Side-chain changes in a nanobody modeled against an integron gene cassette protein

The target is an integron gene cassette protein from Actinomycetes, possibly a single domain of it: MTILVQVLEQGYSHSTPWQQRRYQFVDAAHIVGLRLDGQSGVWLDMTRPGESHQLALTPSPDLSVYFLMRVFDDIANCERQGGSWLIGHDGSNLESITATRFPMP

The starting binder is a nanobody (VHH): QVQLVESGGGLVQAGGSLRLSCAASGYIDDDYPMGWYRQAPGKERELVAGIITGDGSTYYADSVKGRFTISRDNAKNTVYLQMNSLKPEDTAVYYCAALNLSRFRRMYWGQGTQVTVSS

Modelled complex:
């Protein structure tokens, strides 16, 4: 069972439009911590020392709390259901978070 | 292990107020989110309000903004939901939730407390 979580490919600032941001996936099993920065960025700390990923860069701090709560709620739901999952958003609506089984049907 | 115990639910008339409490045992003093979800009969559970315990950042669903306030008491490991100007559509079972990001990466849930708002 593998749960992959969409993260930003690098640390972006609000000067980079959301359409230009690129994404990668990390294994949820390796997430050990989280941090909010002062620009509404949400960061994940990984089991490998010094490895961190920007989960999201949202327009406001309240959306960062929402995004964080929703992503981890989805991880928990995917763990309960079993199988392998991709958790992310469609790239056009940061408040839209989806979980999709893989390999894709 | 995290254990969550909700209290403060009940029956109230529309326009009234209730204060929900969620006592957590464990690590509420880290930068972990806690929050309140609700589930009305026949509906999916929805996030109502959330708080990051470390920096105090909060979230509210649009349906409750201006009426509900989430807060915490670090000394008691307790999170509160003050619910004002209650409406019949707020009727639901309210669940406390906490995220643990240690080796288990789990959402922990309370047993739920019923809130009923009569018209």
């Amino acid at each position: 069972m593998t749960i992959l979580v969409q993260v930003l490919e690098q640390g972006y600032s609000h000067s980079t439009p959301w359409q230009q941001r690129r994404y990668q996936f990390v294994d949820a099993a390796h997430i050990v911590g989280l941090r909010l920065d002062g620009q509404s960025g949400v960061w994940l700390d990984m089991t490998r020392p010094g490895e961190s990923h920007q989960l999201a860069l949202t327009p406001s701090p309240d959306l960062s709390v929402y995004f964080l709560m929703r992503v981890f709620d989805d991880i928990a739901n995917c763990e309960r259901q079993g199988g392998s999952w991709l958790i992310g958003h469609d790239g056009s609506n940061l408040e839209s978070i989806t979980a999709t089984r893989f390999p894709m049907p | 292990q995290v254990q969550l115990v909700e209290s403060g639910g009940g029956l109230v008339q529309a326009g009234g107020s209730l204060r929900l409490s969620c006592a957590a045992s464990g690590y509420i003093d880290d930068d972990y989110p806690m929050g309140w979800y609700r589930q009305a009969p026949g509906k999916e559970r929805e996030l109502v309000a959330g708080i990051i315990t470390g920096d105090g950042s909060t979230y509210y669903a649009d349906s409750v903004k201006g009426r509900f306030t989430i807060s915490r008491d670090n000394a008691k490991n307790t999170v509160y939901l003050q619910m004002n100007s209650l409406k019949p559509e707020d009727t639901a079972v309210y669940y406390c939730a906490a995220l643990n990001l240690s080796r288990f990466r789990r959402m922990y849930w309370g047993q739920g407390t019923q809130v009923t708002v009569s018209s």

Residues are numbered sequentially along each chain, not by an antibody scheme. The site on the target comprises a largely hydrophobic helical face from D62 to E79, the strand from V32 to L36, and nearby A28, A29 and I31. All structures and effects on binding are computed estimates, untested by experiment. Each step mutates the best binder so far, the incumbent, and is compared with it. The partners named for a binder residue always belong to the target.

Step 1 is D55->N + S57->A + L101->M. In CDR2, D55 grazes L36, and S57 grazes L36, P61 and V65; in CDR3, L101 rests against G33, L34 and F72. The variant ranks about level and is not kept. N55 has no steady partner, A57 remains peripheral and M101 retains only L34, while binder Y37 gains a hydrogen bond to the backbone of M69. Gains and losses may cancel.

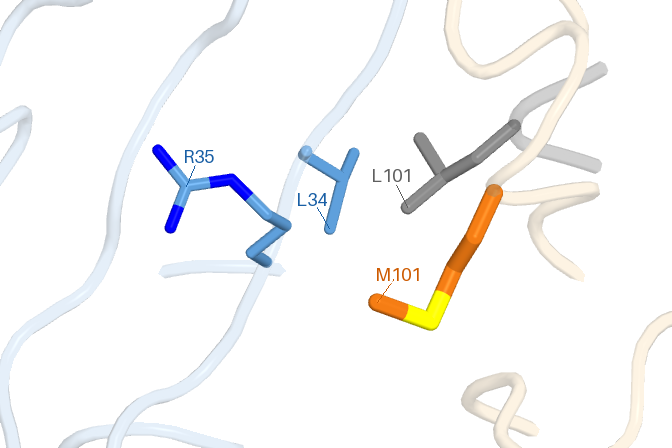
L101->M beside target L34 and R35, with the old side chain gray, the new one orange and the target's residues blue. Dashes in these pictures mark polar contacts in a single prediction; only those that persist from model to model count as bonds in the text.

Step 2, M107->R, alters a CDR3 residue lightly touching F72, D73 and A76. It is predicted to destabilize the complex. The model cannot place the variant reliably, so no contacts explain why.

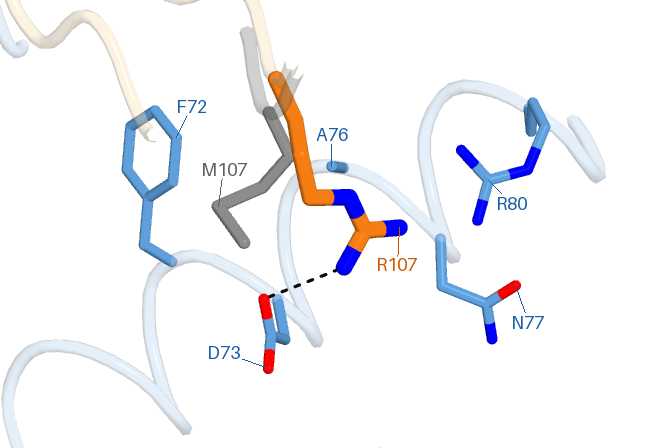
M107->R near target F72, D73, A76, N77 and R80.

Step 3 is Y59->I + L101->K + R105->K. Y59 in CDR2 lies against D62, V65 and Y66, and L101 against the strand and F72. R105 in CDR3 hydrogen-bonds to the backbone of A28 and A29 and forms a salt bridge with E79. The variant ranks lower, with an uncertain pose. Losing an aromatic ring, putting charge beside F72 or giving up arginine's branched hydrogen bonding could each be responsible.

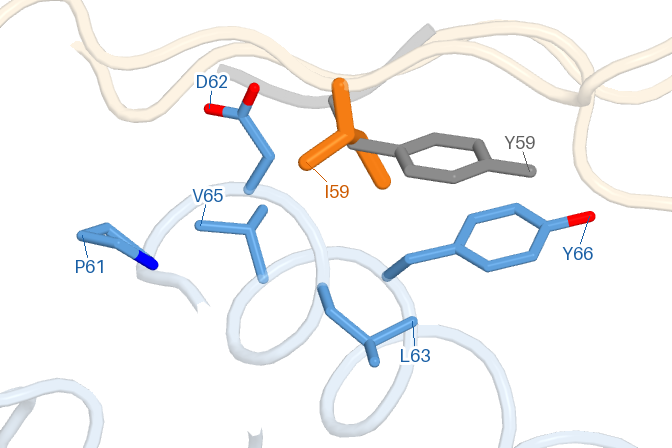
Y59->I with target P61, D62, L63, V65 and Y66.

Step 4, P33->Q, replaces a CDR1 proline nestled among L34, L68 and M69. By the model, this binder is less likely to bind, and its placement is unresolved. A long polar side chain probably suits this hydrophobic spot poorly.

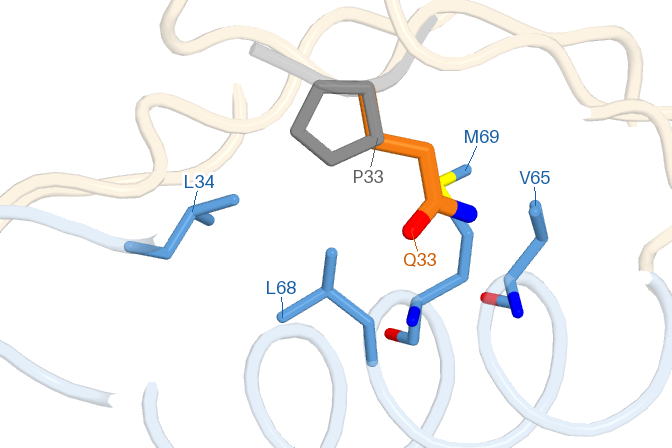
P33->Q among target L34, V65, L68 and M69.

In step 5, R105->I changes the arginine linking A28 and A29 with E79. The result is inferior by the score and has no dependable pose. Isoleucine can supply neither side-chain hydrogen bonds nor a salt bridge, which plausibly accounts for the loss.

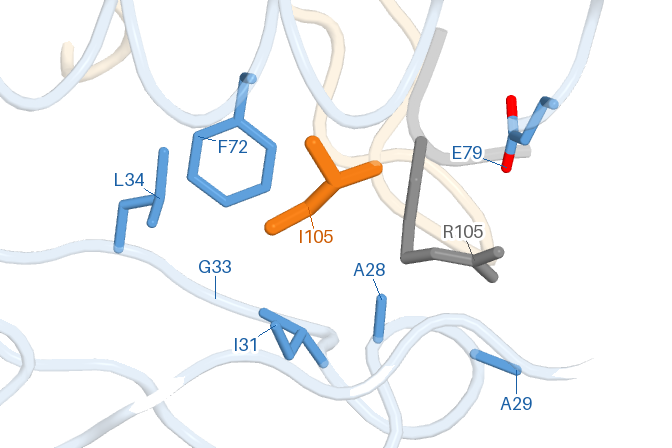
R105->I with target A28, A29, I31, G33, L34, F72 and E79.

Step 6, Y59->L + L99->Y, pairs the helix-facing tyrosine with a CDR3 leucine that contacts F72. The pair is predicted to weaken binding. The pose is uncertain, and the two effects cannot be separated.

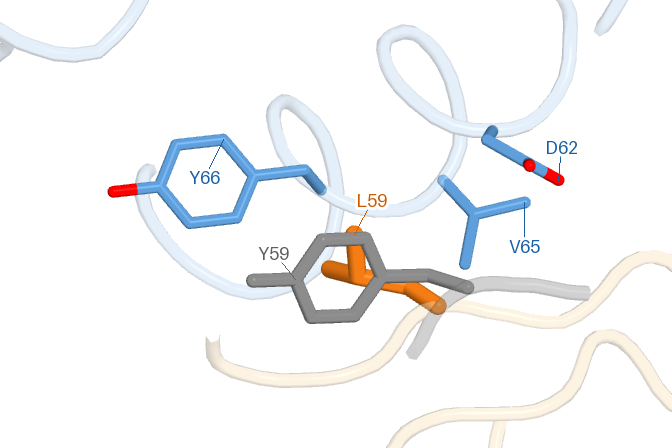
Y59->L beside target D62, V65 and Y66.

Step 7 is G35->Y + I51->R + L101->V. G35 in CDR1 just reaches M69, I51 in CDR2 just reaches V65, and L101 meets G33, L34 and F72. This variant ranks lower and is not reliably placed. Crowding at 35, charge at 51 and shorter reach at 101 are all possible causes.

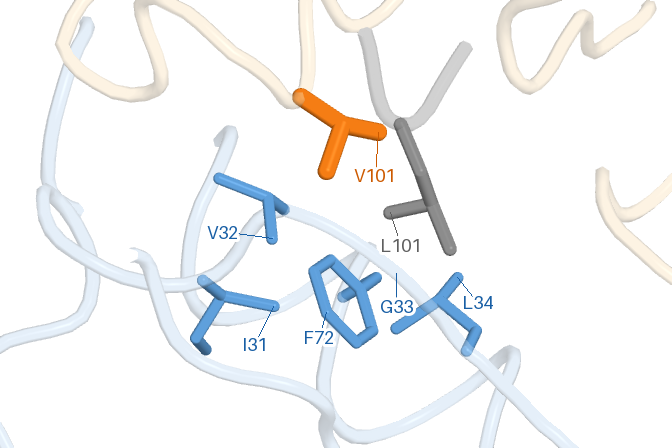
L101->V with target I31, V32, G33, L34 and F72.

Step 8, G35->I, changes only the glycine near M69. It is predicted to destabilize the complex, and no clear pose emerges. Both bulky replacements at 35 occur in poorer designs, suggesting little room there.

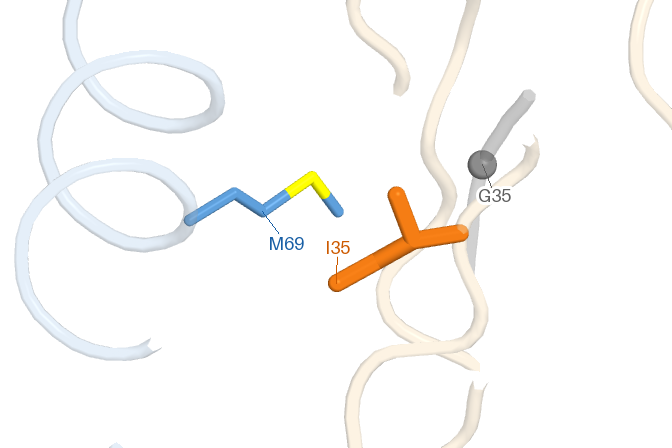
G35->I next to target M69.

Step 9, P33->T + I52->W + Y59->V, alters the proline against L34, L68 and M69, a CDR2 isoleucine against L36 and V65, and the tyrosine against the helix. It is inferior by the score, again without a trustworthy pose. Every design lacking Y59 has ranked lower, although each carries other mutations too.

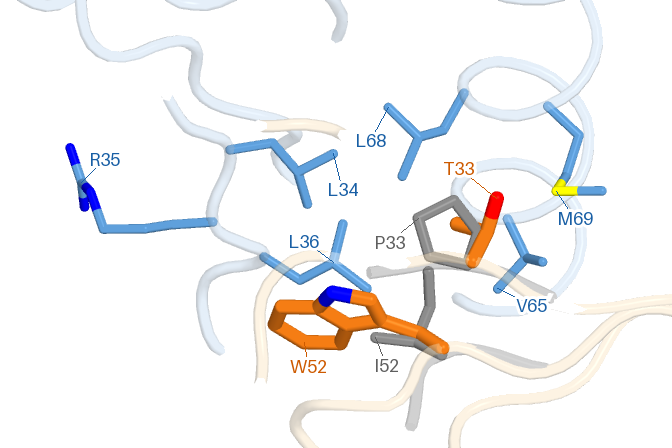
P33->T and I52->W with target L34, R35, L36, V65, L68 and M69.

Step 10 is F104->I + M107->R, both in CDR3. F104 has no steady partner, and M107 skims F72, D73 and A76. The model finds the variant less likely to bind and cannot settle its position, leaving the cause unexplained. The starting design remains the incumbent.

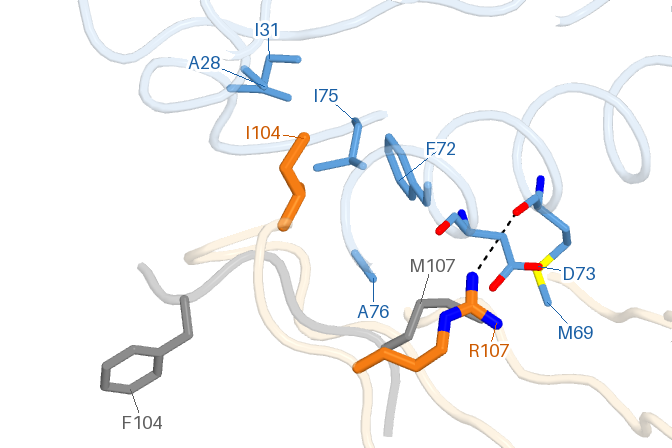
F104->I and M107->R with target A28, I31, M69, F72, D73, I75 and A76.

Step 11, L99->Y + F104->I + M107->R, changes the same two residues along with the leucine touching F72. It is predicted to strengthen binding greatly and becomes the incumbent. Y99 spans M69, F72 and D73 and hydrogen-bonds to D73. R107 forms a salt bridge with D73, contacts A76 and hydrogen-bonds to N77, despite the like charge of target R80 nearby. I104 has no steady partner, but other CDR3 residues gain contacts with A28, A29 and V32.

Only Y99 separates this design from step 10, so it is decisive in this background. Its ring and hydroxyl probably suit a surface where nonpolar residues border an aspartate, anchoring the loop so that R107 can engage. Y99 is never tested alone, and its poor showing in step 6 may reflect the loss of Y59 or the absence of these companion mutations.

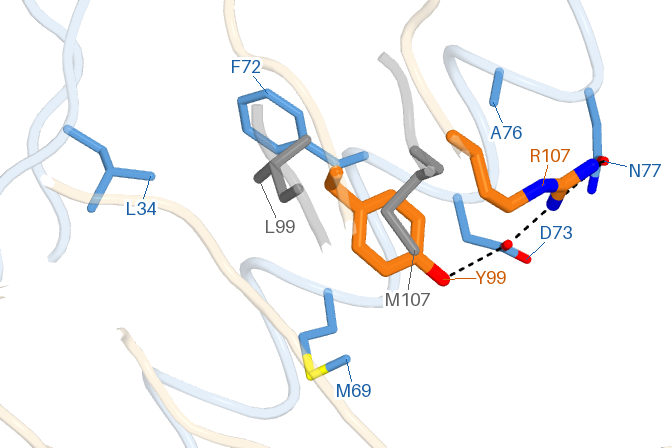
L99->Y and M107->R with target L34, M69, F72, D73, A76 and N77.

Step 12 is P33->A + S57->A. P33 now contacts L34 and M69, while S57 brushes L36 and V65. The variant ranks higher and replaces the incumbent. Both alanines touch the target only lightly, but binder Y37 gains a hydrogen bond to D73. Binder L101 trades V32 and G33 for L68 and a backbone-to-backbone hydrogen bond with L34, and binder R103 leaves A29. A smaller residue at 33 may let CDR3 settle against the strand, though neither mutation is isolated.

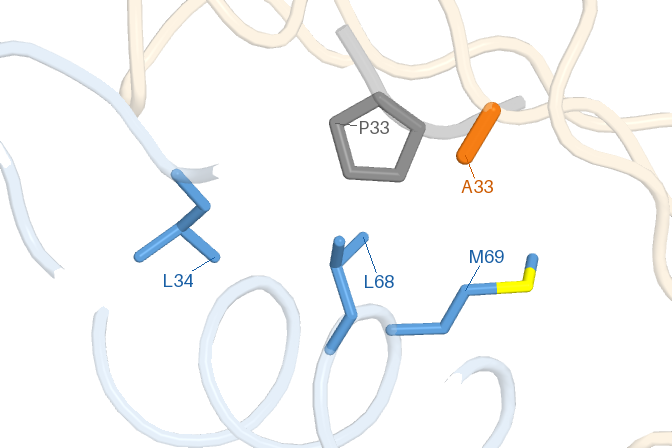
P33->A with target L34, L68 and M69.

Step 13, I52->T, changes a residue now contacting L36, V65 and L68. The ranking is essentially unchanged, and the incumbent stands. T52 keeps only L36, so the helix contacts at this position appear dispensable.

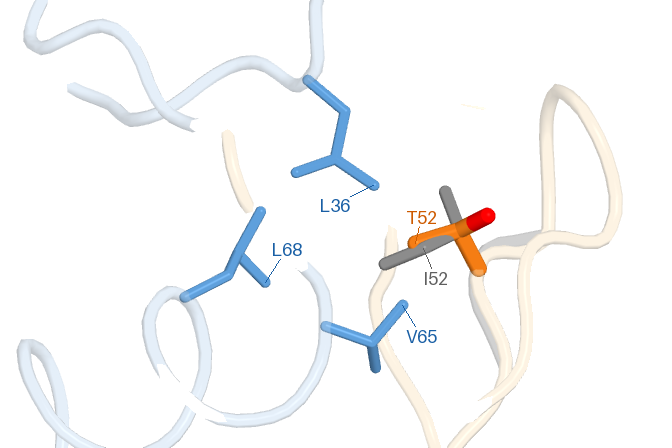
I52->T beside target L36, V65 and L68.

Step 14 is I52->V + L101->M + S102->V. I52 meets L36, V65 and L68; L101 bonds to the L34 backbone and touches L68 and F72; S102 in CDR3 grazes V32 and G33. The variant is comparable by the score and is set aside. M101 adds contacts with L34 and R35, V52 loses L68, and V102 stays marginal. These changes may offset one another.

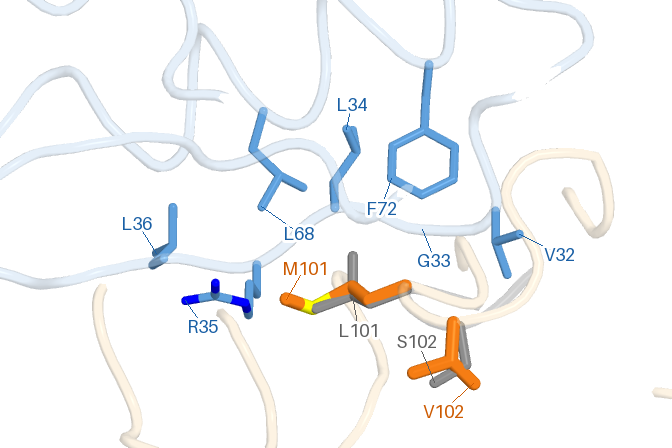
L101->M and S102->V with target V32, G33, L34, R35, L36, L68 and F72.

Step 15, A57->W, enlarges a residue that skims L36 and V65. Predicted binding is about the same, so the incumbent stays. W57 lies against L36 and P61, but extra surface at this rim seems to add little.

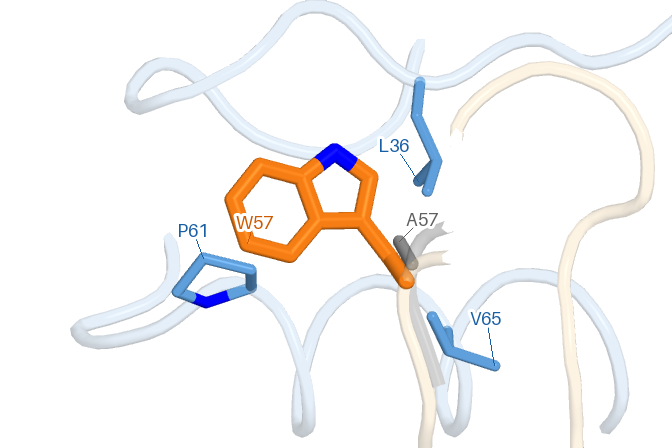
A57->W near target L36, P61 and V65.

Step 16, L101->M, changes only the leucine that bonds to the L34 backbone and contacts L68 and F72. It is predicted to stabilize the complex and is kept. M101 preserves the backbone bond and L68, gives up F72, and gains L34 and R35. Binder Y37 adds contacts with M69 and D73, while R107 gains A76 but loses its salt bridge. Flexible methionine may follow the strand better than branched leucine. Its benefit seems to depend on context, since steps 1 and 14 include it without a net gain.

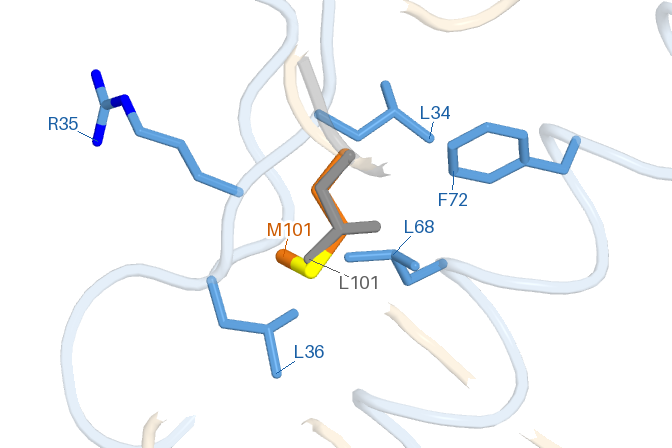
L101->M with target L34, R35, L36, L68 and F72.

The best design carries P33->A + S57->A + L99->Y + L101->M + F104->I + M107->R. It ranks far higher than the start, and its interface is predicted with confidence: QVQLVESGGGLVQAGGSLRLSCAASGYIDDDYAMGWYRQAPGKERELVAGIITGDGATYYADSVKGRFTISRDNAKNTVYLQMNSLKPEDTAVYYCAAYNMSRIRRRYWGQGTQVTVSS

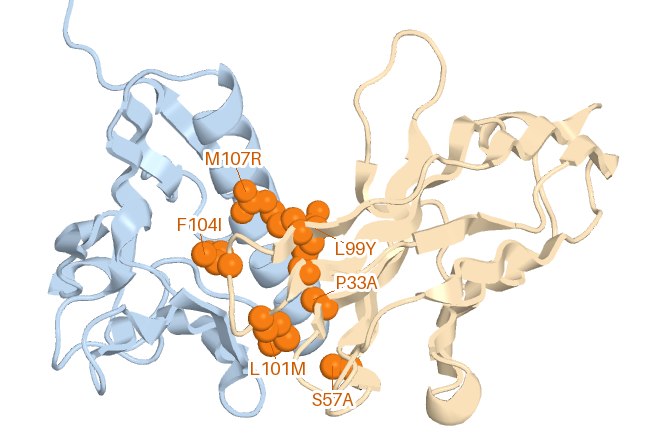
The final complex, with the target pale blue, the binder pale orange and the side chains that differ from the start as orange spheres.

The predictions favor a binder that covers the target's helix with aromatic and nonpolar side chains while pairing with its strand. Tyrosines at binder positions 37 and 99 combine contact around M69 with hydrogen bonds to D73, and binder L47 and Y59 cover the region around Y66. Along the strand, hydrophobic M101 and I104 make backbone hydrogen bonds with L34 and V32, respectively, in the final model. Arginine at 105 links the target's A28 backbone with E79, whereas arginine at 107, beside F72 and A76, is favored only in company with Y99.

Binder positions 33 and 35 appear best kept small, while 52 tolerates a smaller side chain and 57 a larger one. The models argue against bulk at 35, a long polar residue at 33, a nonpolar replacement for R105 and, less certainly, the loss of Y59.